# Side-chain replacements in a nanobody against the RimM PRC barrel domain

The PRC barrel domain of ribosome maturation factor RimM from Hyphomonas neptunium posed a mixed chemical problem. The site combined aromatic and aliphatic side chains, which favor nonpolar cover, with acidic residues and backbone groups that are costly to bury without polar partners. Nothing was measured in the laboratory: all structures were modelled, and every effect was judged by computation.

Target sequence: EDEFYFEDLIGMPVYTVGEEPEARVRAVQNFGSGDLLEIEIPGAPATIYVPLTRADVPVIDMAAHRIVIPELSLW

Starting nanobody (VHH): QVQLVESGGGLVQAGDSLRLSCAASGRTSRILNMGWFRQAPGKERERVASINIPNGYTDYADSVKGRFTISRDNAKRTLYLQMNTLKPEDTAVYYCAARASLSEKYWGQGTQVTVSS

Co-folded model of the target and the binder:
Amino acid sequence: EDEFYFEDLIGMPVYTVGEEPEARVRAVQNFGSGDLLEIEIPGAPATIYVPLTRADVPVIDMAAHRIVIPELSLW
Amino acid sequence: QVQLVESGGGLVQAGDSLRLSCAASGRTSRILNMGWFRQAPGKERERVASINIPNGYTDYADSVKGRFTISRDNAKRTLYLQMNTLKPEDTAVYYCAARASLSEKYWGQGTQVTVSS
Repeated sequence: EDEFYFEDLIGMPVYTVGEEPEARVRAVQNFGSGDLLEIEIPGAPATIYVPLTRADVPVIDMAAHRIVIPELSLW
Repeated sequence: QVQLVESGGGLVQAGDSLRLSCAASGRTSRILNMGWFRQAPGKERERVASINIPNGYTDYADSVKGRFTISRDNAKRTLYLQMNTLKPEDTAVYYCAARASLSEKYWGQGTQVTVSS
């Protein structure tokens, strides 16, 4: 839980296992059950939501401009 | 903590329609995505249709697009799959699925759909 503002996450590249980003953060949303990253994946018909937790989002590196979601999937 | 129970499967003729239901119970408030998957004998389980709960967006496998419609009744916590113009290749066990996180997923026991030619 590094210090950051949610607005700073918007637009950040999202990585899984490789050296190239596979998605980006479109927004940070909360519909009443906790904070969610709204993730935009190129070629996907819609964004997906991932809980903003260490289990789902183990790496948020503001200095390296890098978010890692190892198990990112459209499902 | 979340239970999913499918119903509505059966034996129908090609061209017929069928509606599947999935009743969700338990701690459902954190569910972010629900969907229908199917598995025919000797084949891998495949996604048929899904719905993102927060934004309502739906997605369909190409093989069912235009024929199947996923929907949800929020008040009853029930997911539906309307299957029109059924084909023999739609024969499979259909599973309801729900996801609360990338690692927290729930599956129903499945309902058999058999489409005779």

Residues were numbered sequentially along each chain, not by an antibody scheme. Each round made replacements in the binder and compared the result with the baseline, the best design up to that point.

## Round 1. Asn55→Tyr/Leu102→Met

Owing to Asn55→Tyr/Leu102→Met, the complex was predicted to weaken. In the starting design, Asn55 in CDR2 lay against target Tyr49, while Leu102 in CDR3 touched target Val50 and Asp56 and hydrogen-bonded to the latter through its backbone. The variant could not be placed reliably, and neither replacement could be blamed alone.

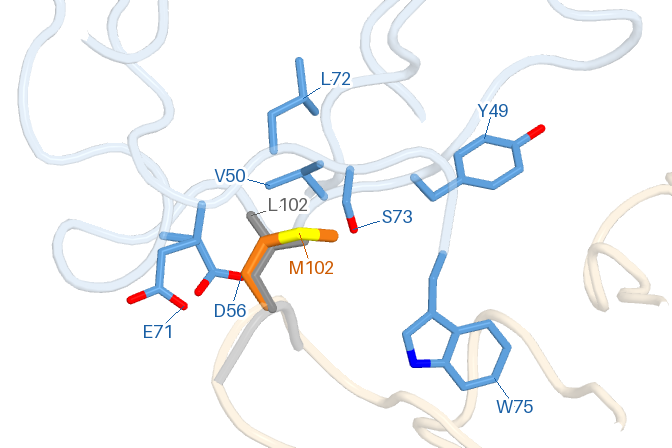
Leu102→Met near target Val50, Asp56 and Glu71, with the old side chain in gray, the new one in orange and target residues in blue. These views use one predicted model apiece and draw its polar contacts as dashes; some don't hold up in repeat predictions, and the text doesn't count them.

## Round 2. Ser29→Arg/Arg99→Leu

The expectation from modelling was that Ser29→Arg/Arg99→Leu would greatly weaken binding. Ser29 in CDR1 had only grazed target Ser33, but Arg99 in CDR3 had rested on target Trp75 and hydrogen-bonded to the backbones of target Tyr49 and Trp75. A leucine side chain cannot donate such bonds, a plausible cause, although Arg29 may have contributed. No dependable complex emerged.

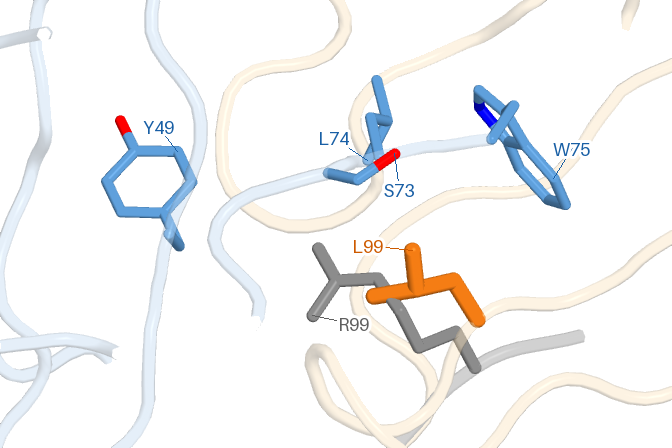
Arg99→Leu near target Tyr49, Leu74 and Trp75.

## Round 3. Pro54→Val/Leu102→Val

Relative to the baseline, Pro54→Val/Leu102→Val gave a roughly equivalent predicted binder and was not retained. Val54 in CDR2 covered target Phe31 and Tyr49 as proline had. Val102 kept the backbone bond to target Asp56 but exchanged target Val50 for Glu71. Gains elsewhere, including binder Arg47 and Ser50 reaching target Trp75, may have offset the lost contacts of binder Arg99 with target Tyr49 and binder Ser101 with target Pro51.

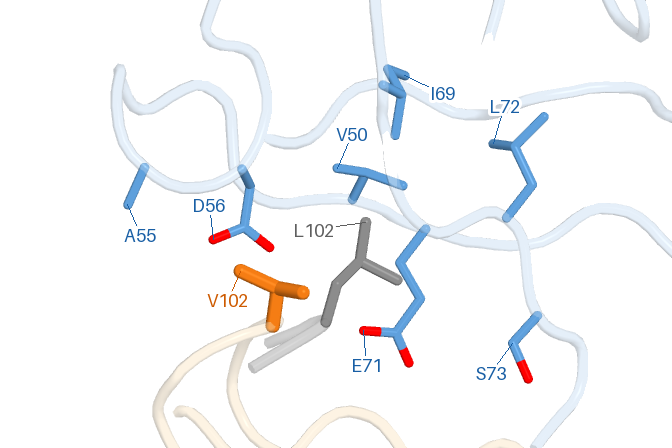
Leu102→Val near target Val50, Asp56 and Glu71.

## Round 4. Ser29→Asp

Introduced into the starting design, Ser29→Asp was a predicted improvement for binding and set a new baseline. Where serine had scarcely reached target Ser33, Asp29 hydrogen-bonded to it through both backbone and side chain. A carboxylate is a good acceptor for a serine partner, which may have secured this edge of CDR1. Binder Arg99 also gained contact with target Leu74, while binder Lys105 left target Trp75.

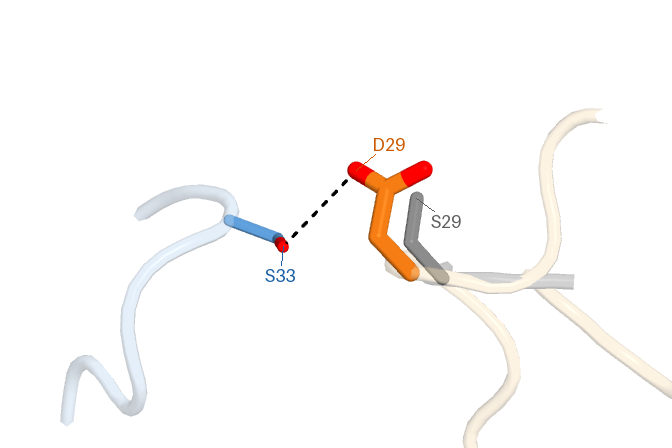
Ser29→Asp beside target Ser33.

## Round 5. Leu102→Ile

With Leu102→Ile, the modelled association seemed to deteriorate. Ile102 retained the backbone bond to target Asp56 but touched target Glu71 in place of Val50. Binder Arg99 lost its bond to target Tyr49, although binder Asn33 gained one to target Trp75. Branching nearer the backbone may have seated CDR3 less well in this design.

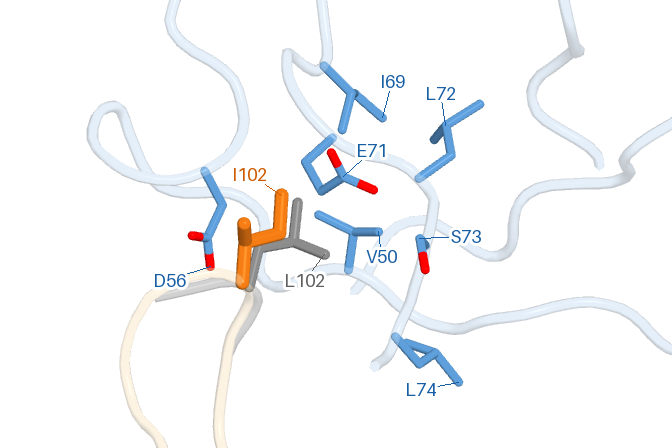
Leu102→Ile near target Val50, Asp56 and Glu71.

## Round 6. Ser101→Tyr

On computational assessment, Ser101→Tyr seemed to hurt binding severely. Ser101 in CDR3 had sat against target Pro51, and the variant had no trustworthy binding geometry. The space beside the proline ring was probably too tight for an aromatic side chain.

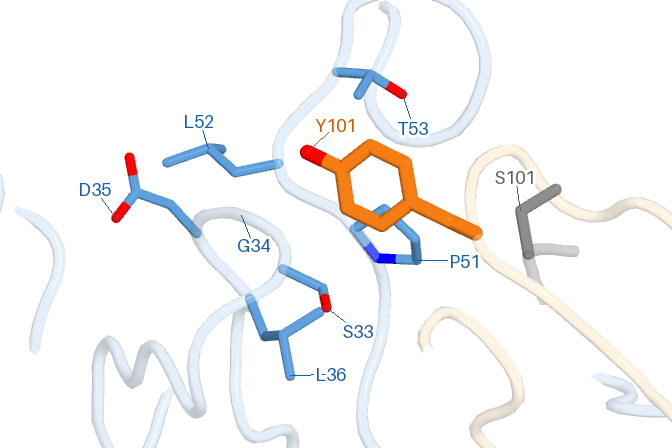
Ser101→Tyr, laid onto the earlier design's pose, near target Leu36, Pro51 and Thr53.

## Round 7. Pro54→Gly

Owing to Pro54→Gly, the predicted complex weakened sharply. Proline had covered the rings of target Phe31 and Tyr49, whereas the glycine variant could not be positioned with confidence. Glycine removes nonpolar surface and frees the backbone. Because valine had been tolerated in round 3, a compact hydrophobic side chain probably mattered more than the proline ring itself.

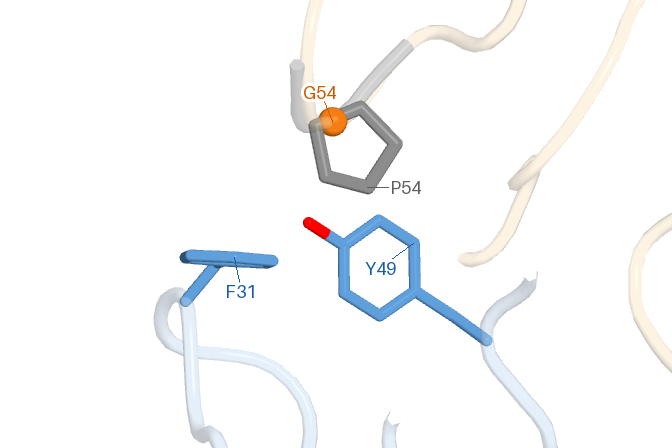
Pro54→Gly beside target Phe31 and Tyr49.

## Round 8. Ala98→Gln

Ala98→Gln was expected to weaken binding substantially. Ala98 in CDR3 had made only marginal contact with target Trp75, and no reliable arrangement was found for glutamine. So slight a contact did not explain the loss, though a larger side chain may have distorted the base of the loop.

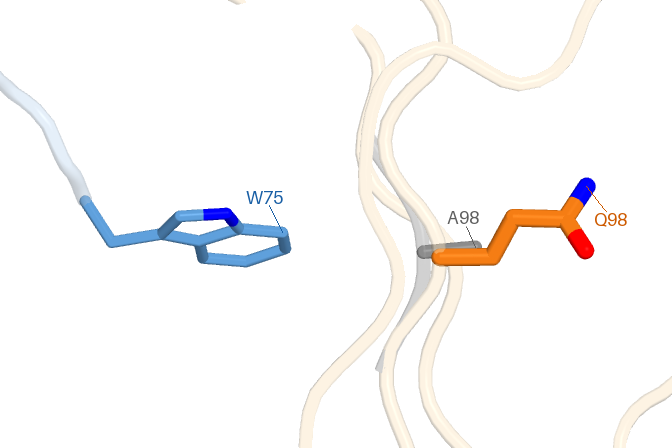
Ala98→Gln near target Trp75.

## Round 9. Ala98→Leu/Leu102→Pro

Relative to the baseline, Ala98→Leu/Leu102→Pro made a far poorer predicted binder. Its placement on the target was uncertain. Leucine again enlarged binder position 98, and proline at 102 lacked the backbone NH that could donate a hydrogen bond to target Asp56. Either change might have sufficed.

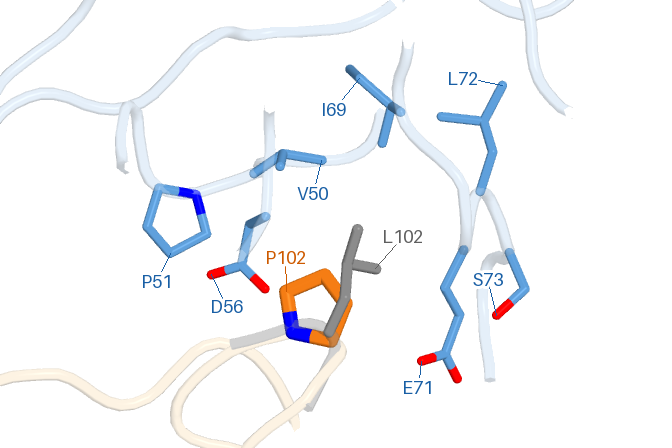
Leu102→Pro near target Val50, Pro51 and Asp56.

## Round 10. Ser101→Asp

Introduced into this binder, Ser101→Asp was a major setback for predicted binding. Asp101 still touched target Pro51, but it also pressed against target Asp56, bringing two negative charges together. Repulsion was the likely cause, suggesting that charge mattered here as well as size.

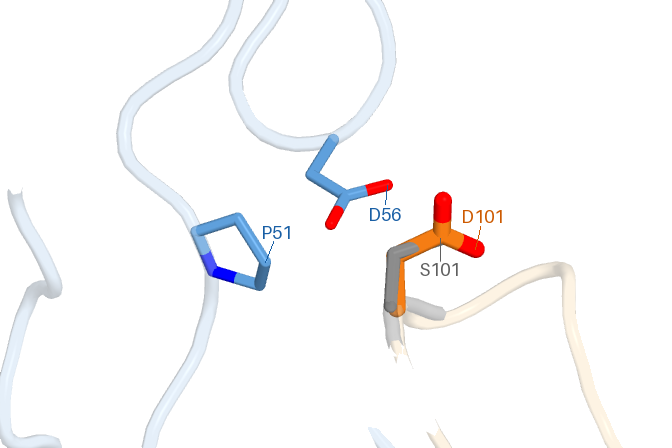
Ser101→Asp beside target Pro51 and Asp56.

## Round 11. Asn33→Asp

With Asn33→Asp, the computed association seemed to improve, and the replacement joined Asp29 in the baseline. Binder residue 33, in CDR1, lay against target Trp75 both before and after. The replacement preserved shape while adding a negative charge, but the contacts did not reveal why this helped.

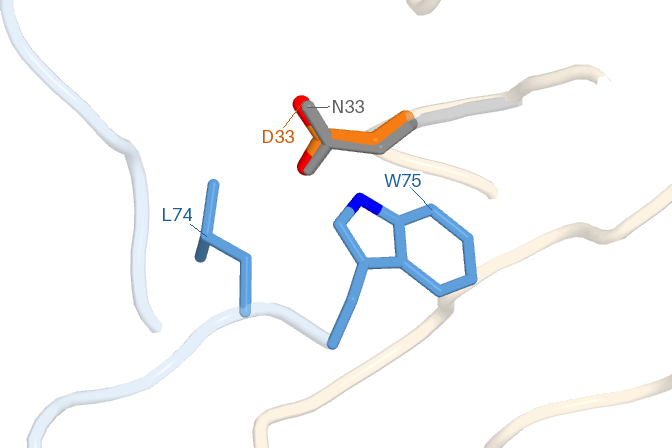
Asn33→Asp near target Leu74 and Trp75.

## Round 12. Leu102→Ile

Assessed in the design containing Asp33, Leu102→Ile seemed to hurt predicted binding. This time isoleucine touched target Val50, Asp56 and Glu71, but the backbone hydrogen bond to Asp56 was absent. The added contact with Glu71 apparently did not compensate for that bond.

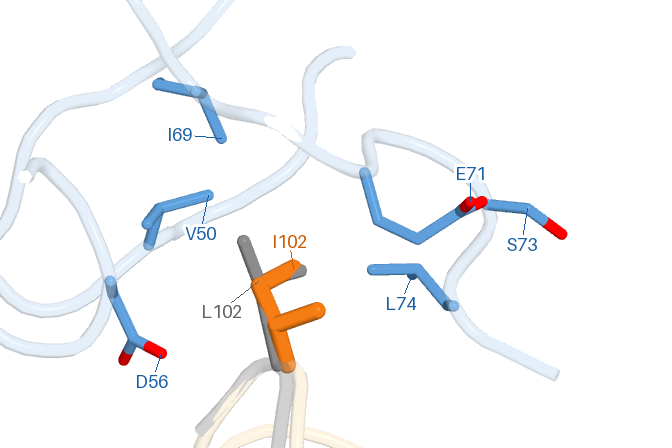
Leu102→Ile near target Val50, Asp56 and Glu71.

## Round 13. Arg30→Asp

After Arg30→Asp, the complex was predicted to hold much as before, and the baseline stood. Both side chains at this CDR1 position merely brushed target Ser33, which probably explained why a charge reversal mattered so little. Binder Asp29 lost its side-chain bond to target Ser33 without evident cost, so that bond alone may not have accounted for round 4.

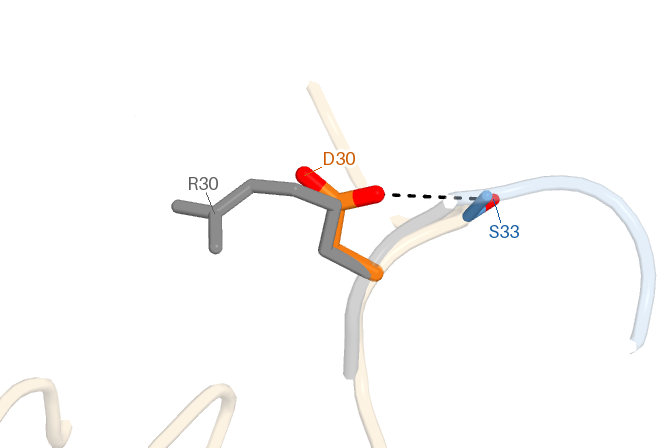
Arg30→Asp near target Ser33.

## Round 14. Ala100→Leu/Ser103→Tyr

The expectation was that Ala100→Leu/Ser103→Tyr would strengthen binding, and both CDR3 replacements entered the baseline. Leu100, like alanine, remained at the fringe of target Pro51. Ser103 had hardly reached target Asp56, whereas Tyr103 lay against target Ala55 and Asp56. A broad ring with a polar tip plausibly suited this partly polar surface, but neither replacement was tested alone.

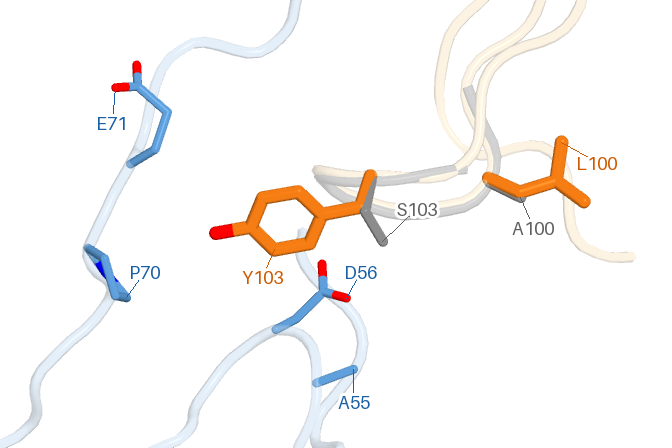
Ser103→Tyr and Ala100→Leu, with target Ala55, Asp56, Pro70 and Glu71.

## Round 15. Leu32→Gln

Relative to the baseline, Leu32→Gln produced a much poorer predicted binder. Leu32 in CDR1 had bridged target Leu36, Tyr49 and Pro51, while glutamine kept only Leu36. The polar amide was probably a poor match for this hydrophobic patch, despite its similar size.

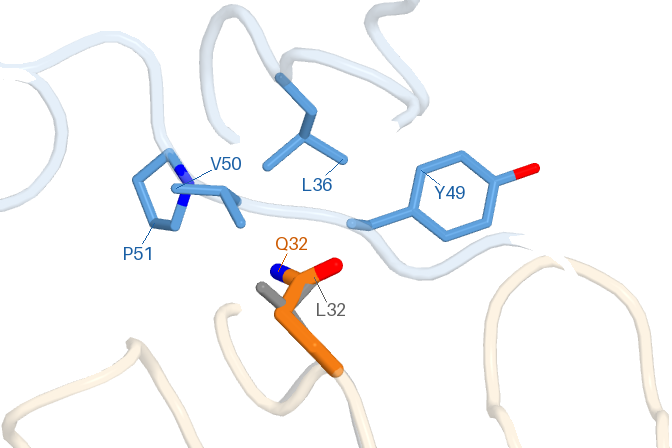
Leu32→Gln near target Leu36, Tyr49 and Pro51.

## Round 16. Ala97→Pro

Introduced at the start of CDR3, Ala97→Pro was a neutral change for predicted binding and was not carried forward. Both residues rested against target Trp75, suggesting that either small nonpolar side chain could support the indole ring.

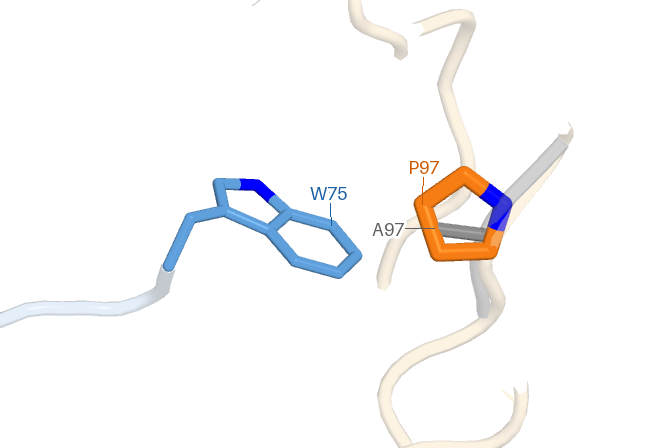
Ala97→Pro beside target Trp75.

## Round 17. Asn55→Trp/Ser101→Gly

With Asn55→Trp/Ser101→Gly, the modelled association seemed to deteriorate. Asn55 had by now only skimmed target Thr47 and Tyr49, whereas Trp55 packed against Tyr49 and hydrogen-bonded to it. However, Gly101 largely gave up serine's contact with target Pro51, and binder Asp33 left target Trp75. These losses may have outweighed the gain, although the two replacements were not separated.

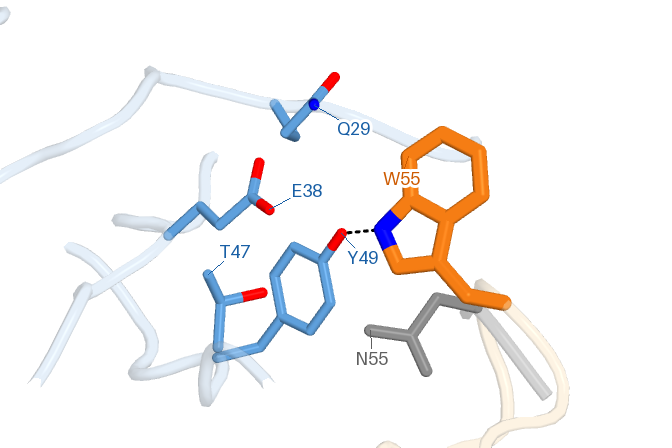
Asn55→Trp near target Gln29, Glu38, Thr47 and Tyr49.

## Round 18. Leu102→Ile

Assessed in the design containing Leu100 and Tyr103, Leu102→Ile seemed neutral for predicted binding, and leucine stayed. Ile102 reached target Glu71 while keeping both the contact with target Val50 and the backbone bond to target Asp56, although binder Tyr103 lost contact with Asp56. Rounds 5 and 12 had each sacrificed one of those two features, which may explain why isoleucine was tolerated here.

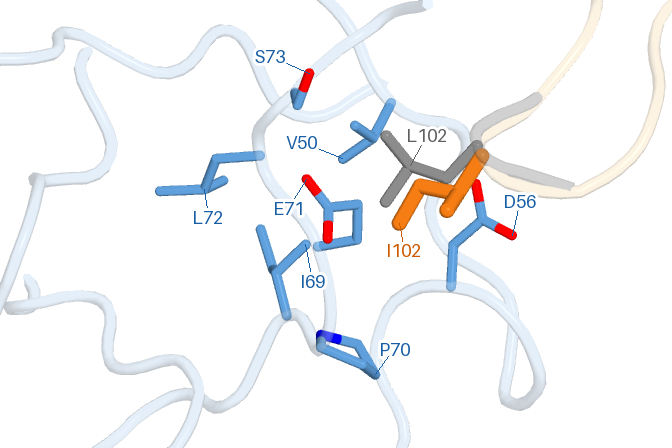
Leu102→Ile near target Val50, Asp56 and Glu71.

## Round 19. Ala98→Leu/Leu102→Tyr

Owing to Ala98→Leu/Leu102→Tyr, the complex was predicted to weaken drastically. No credible binding mode was obtained. Tyrosine may have crowded the space that leucine occupied against target Val50 and Asp56, but every variant enlarging binder Ala98 had fared very poorly, so the cause remained unresolved.

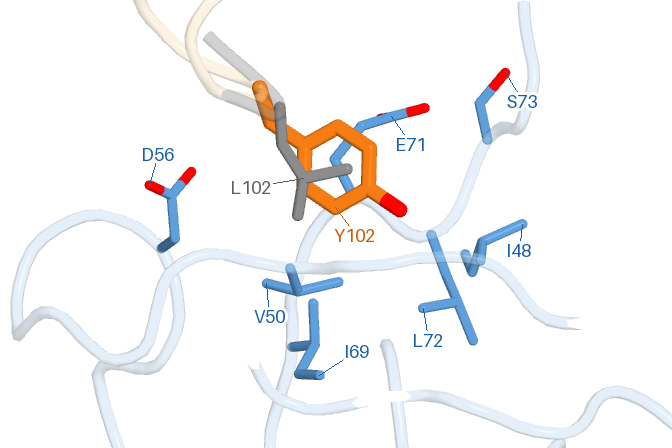
Leu102→Tyr near target Val50, Asp56 and Ile69.

## The resulting design and the preferences of the site

The best design was that of round 14, carrying Ser29→Asp/Asn33→Asp/Ala100→Leu/Ser103→Tyr. It was predicted to bind far better than the starting nanobody, with a confidently modelled interface.

Final sequence: QVQLVESGGGLVQAGDSLRLSCAASGRTDRILDMGWFRQAPGKERERVASINIPNGYTDYADSVKGRFTISRDNAKRTLYLQMNTLKPEDTAVYYCAARLSLYEKYWGQGTQVTVSS

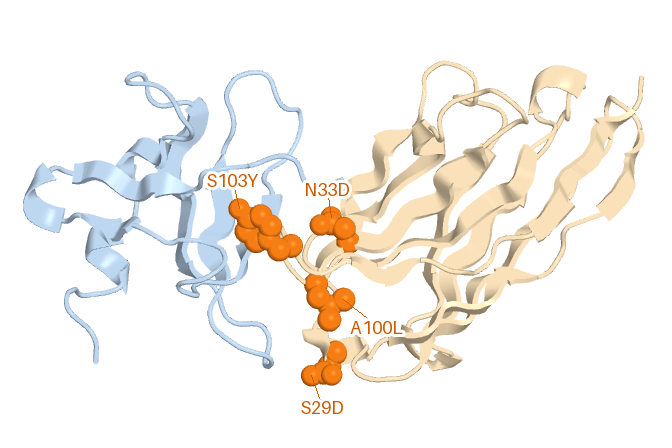
The whole final complex, with the target in pale blue, the binder in pale orange and the side chains that differ from the start as orange spheres.

The predictions favored hydrophobic cover for the target's nonpolar face: binder Leu32 on target Leu36, Tyr49 and Pro51, and proline or perhaps valine at binder position 54 on target Phe31 and Tyr49. Target Trp75 was surrounded by binder Asp33, Phe37, Ala97, Arg99, Lys105 and Trp107, with Arg99 also bonding to the backbone of target Tyr49.

Around target Asp56, the models favored small, uncharged serine at binder position 101 and leucine at 102, with its backbone hydrogen bond intact. They also favored aspartate at binder positions 29 and 33, and Tyr103 together with Leu100.

The predictions disfavored a polar amide at binder position 32, glycine at 54, enlargement of Ala98, and bulk or negative charge at 101. On the less certain evidence of paired replacements, they also argued against removing Arg99 or placing methionine, proline or tyrosine at 102.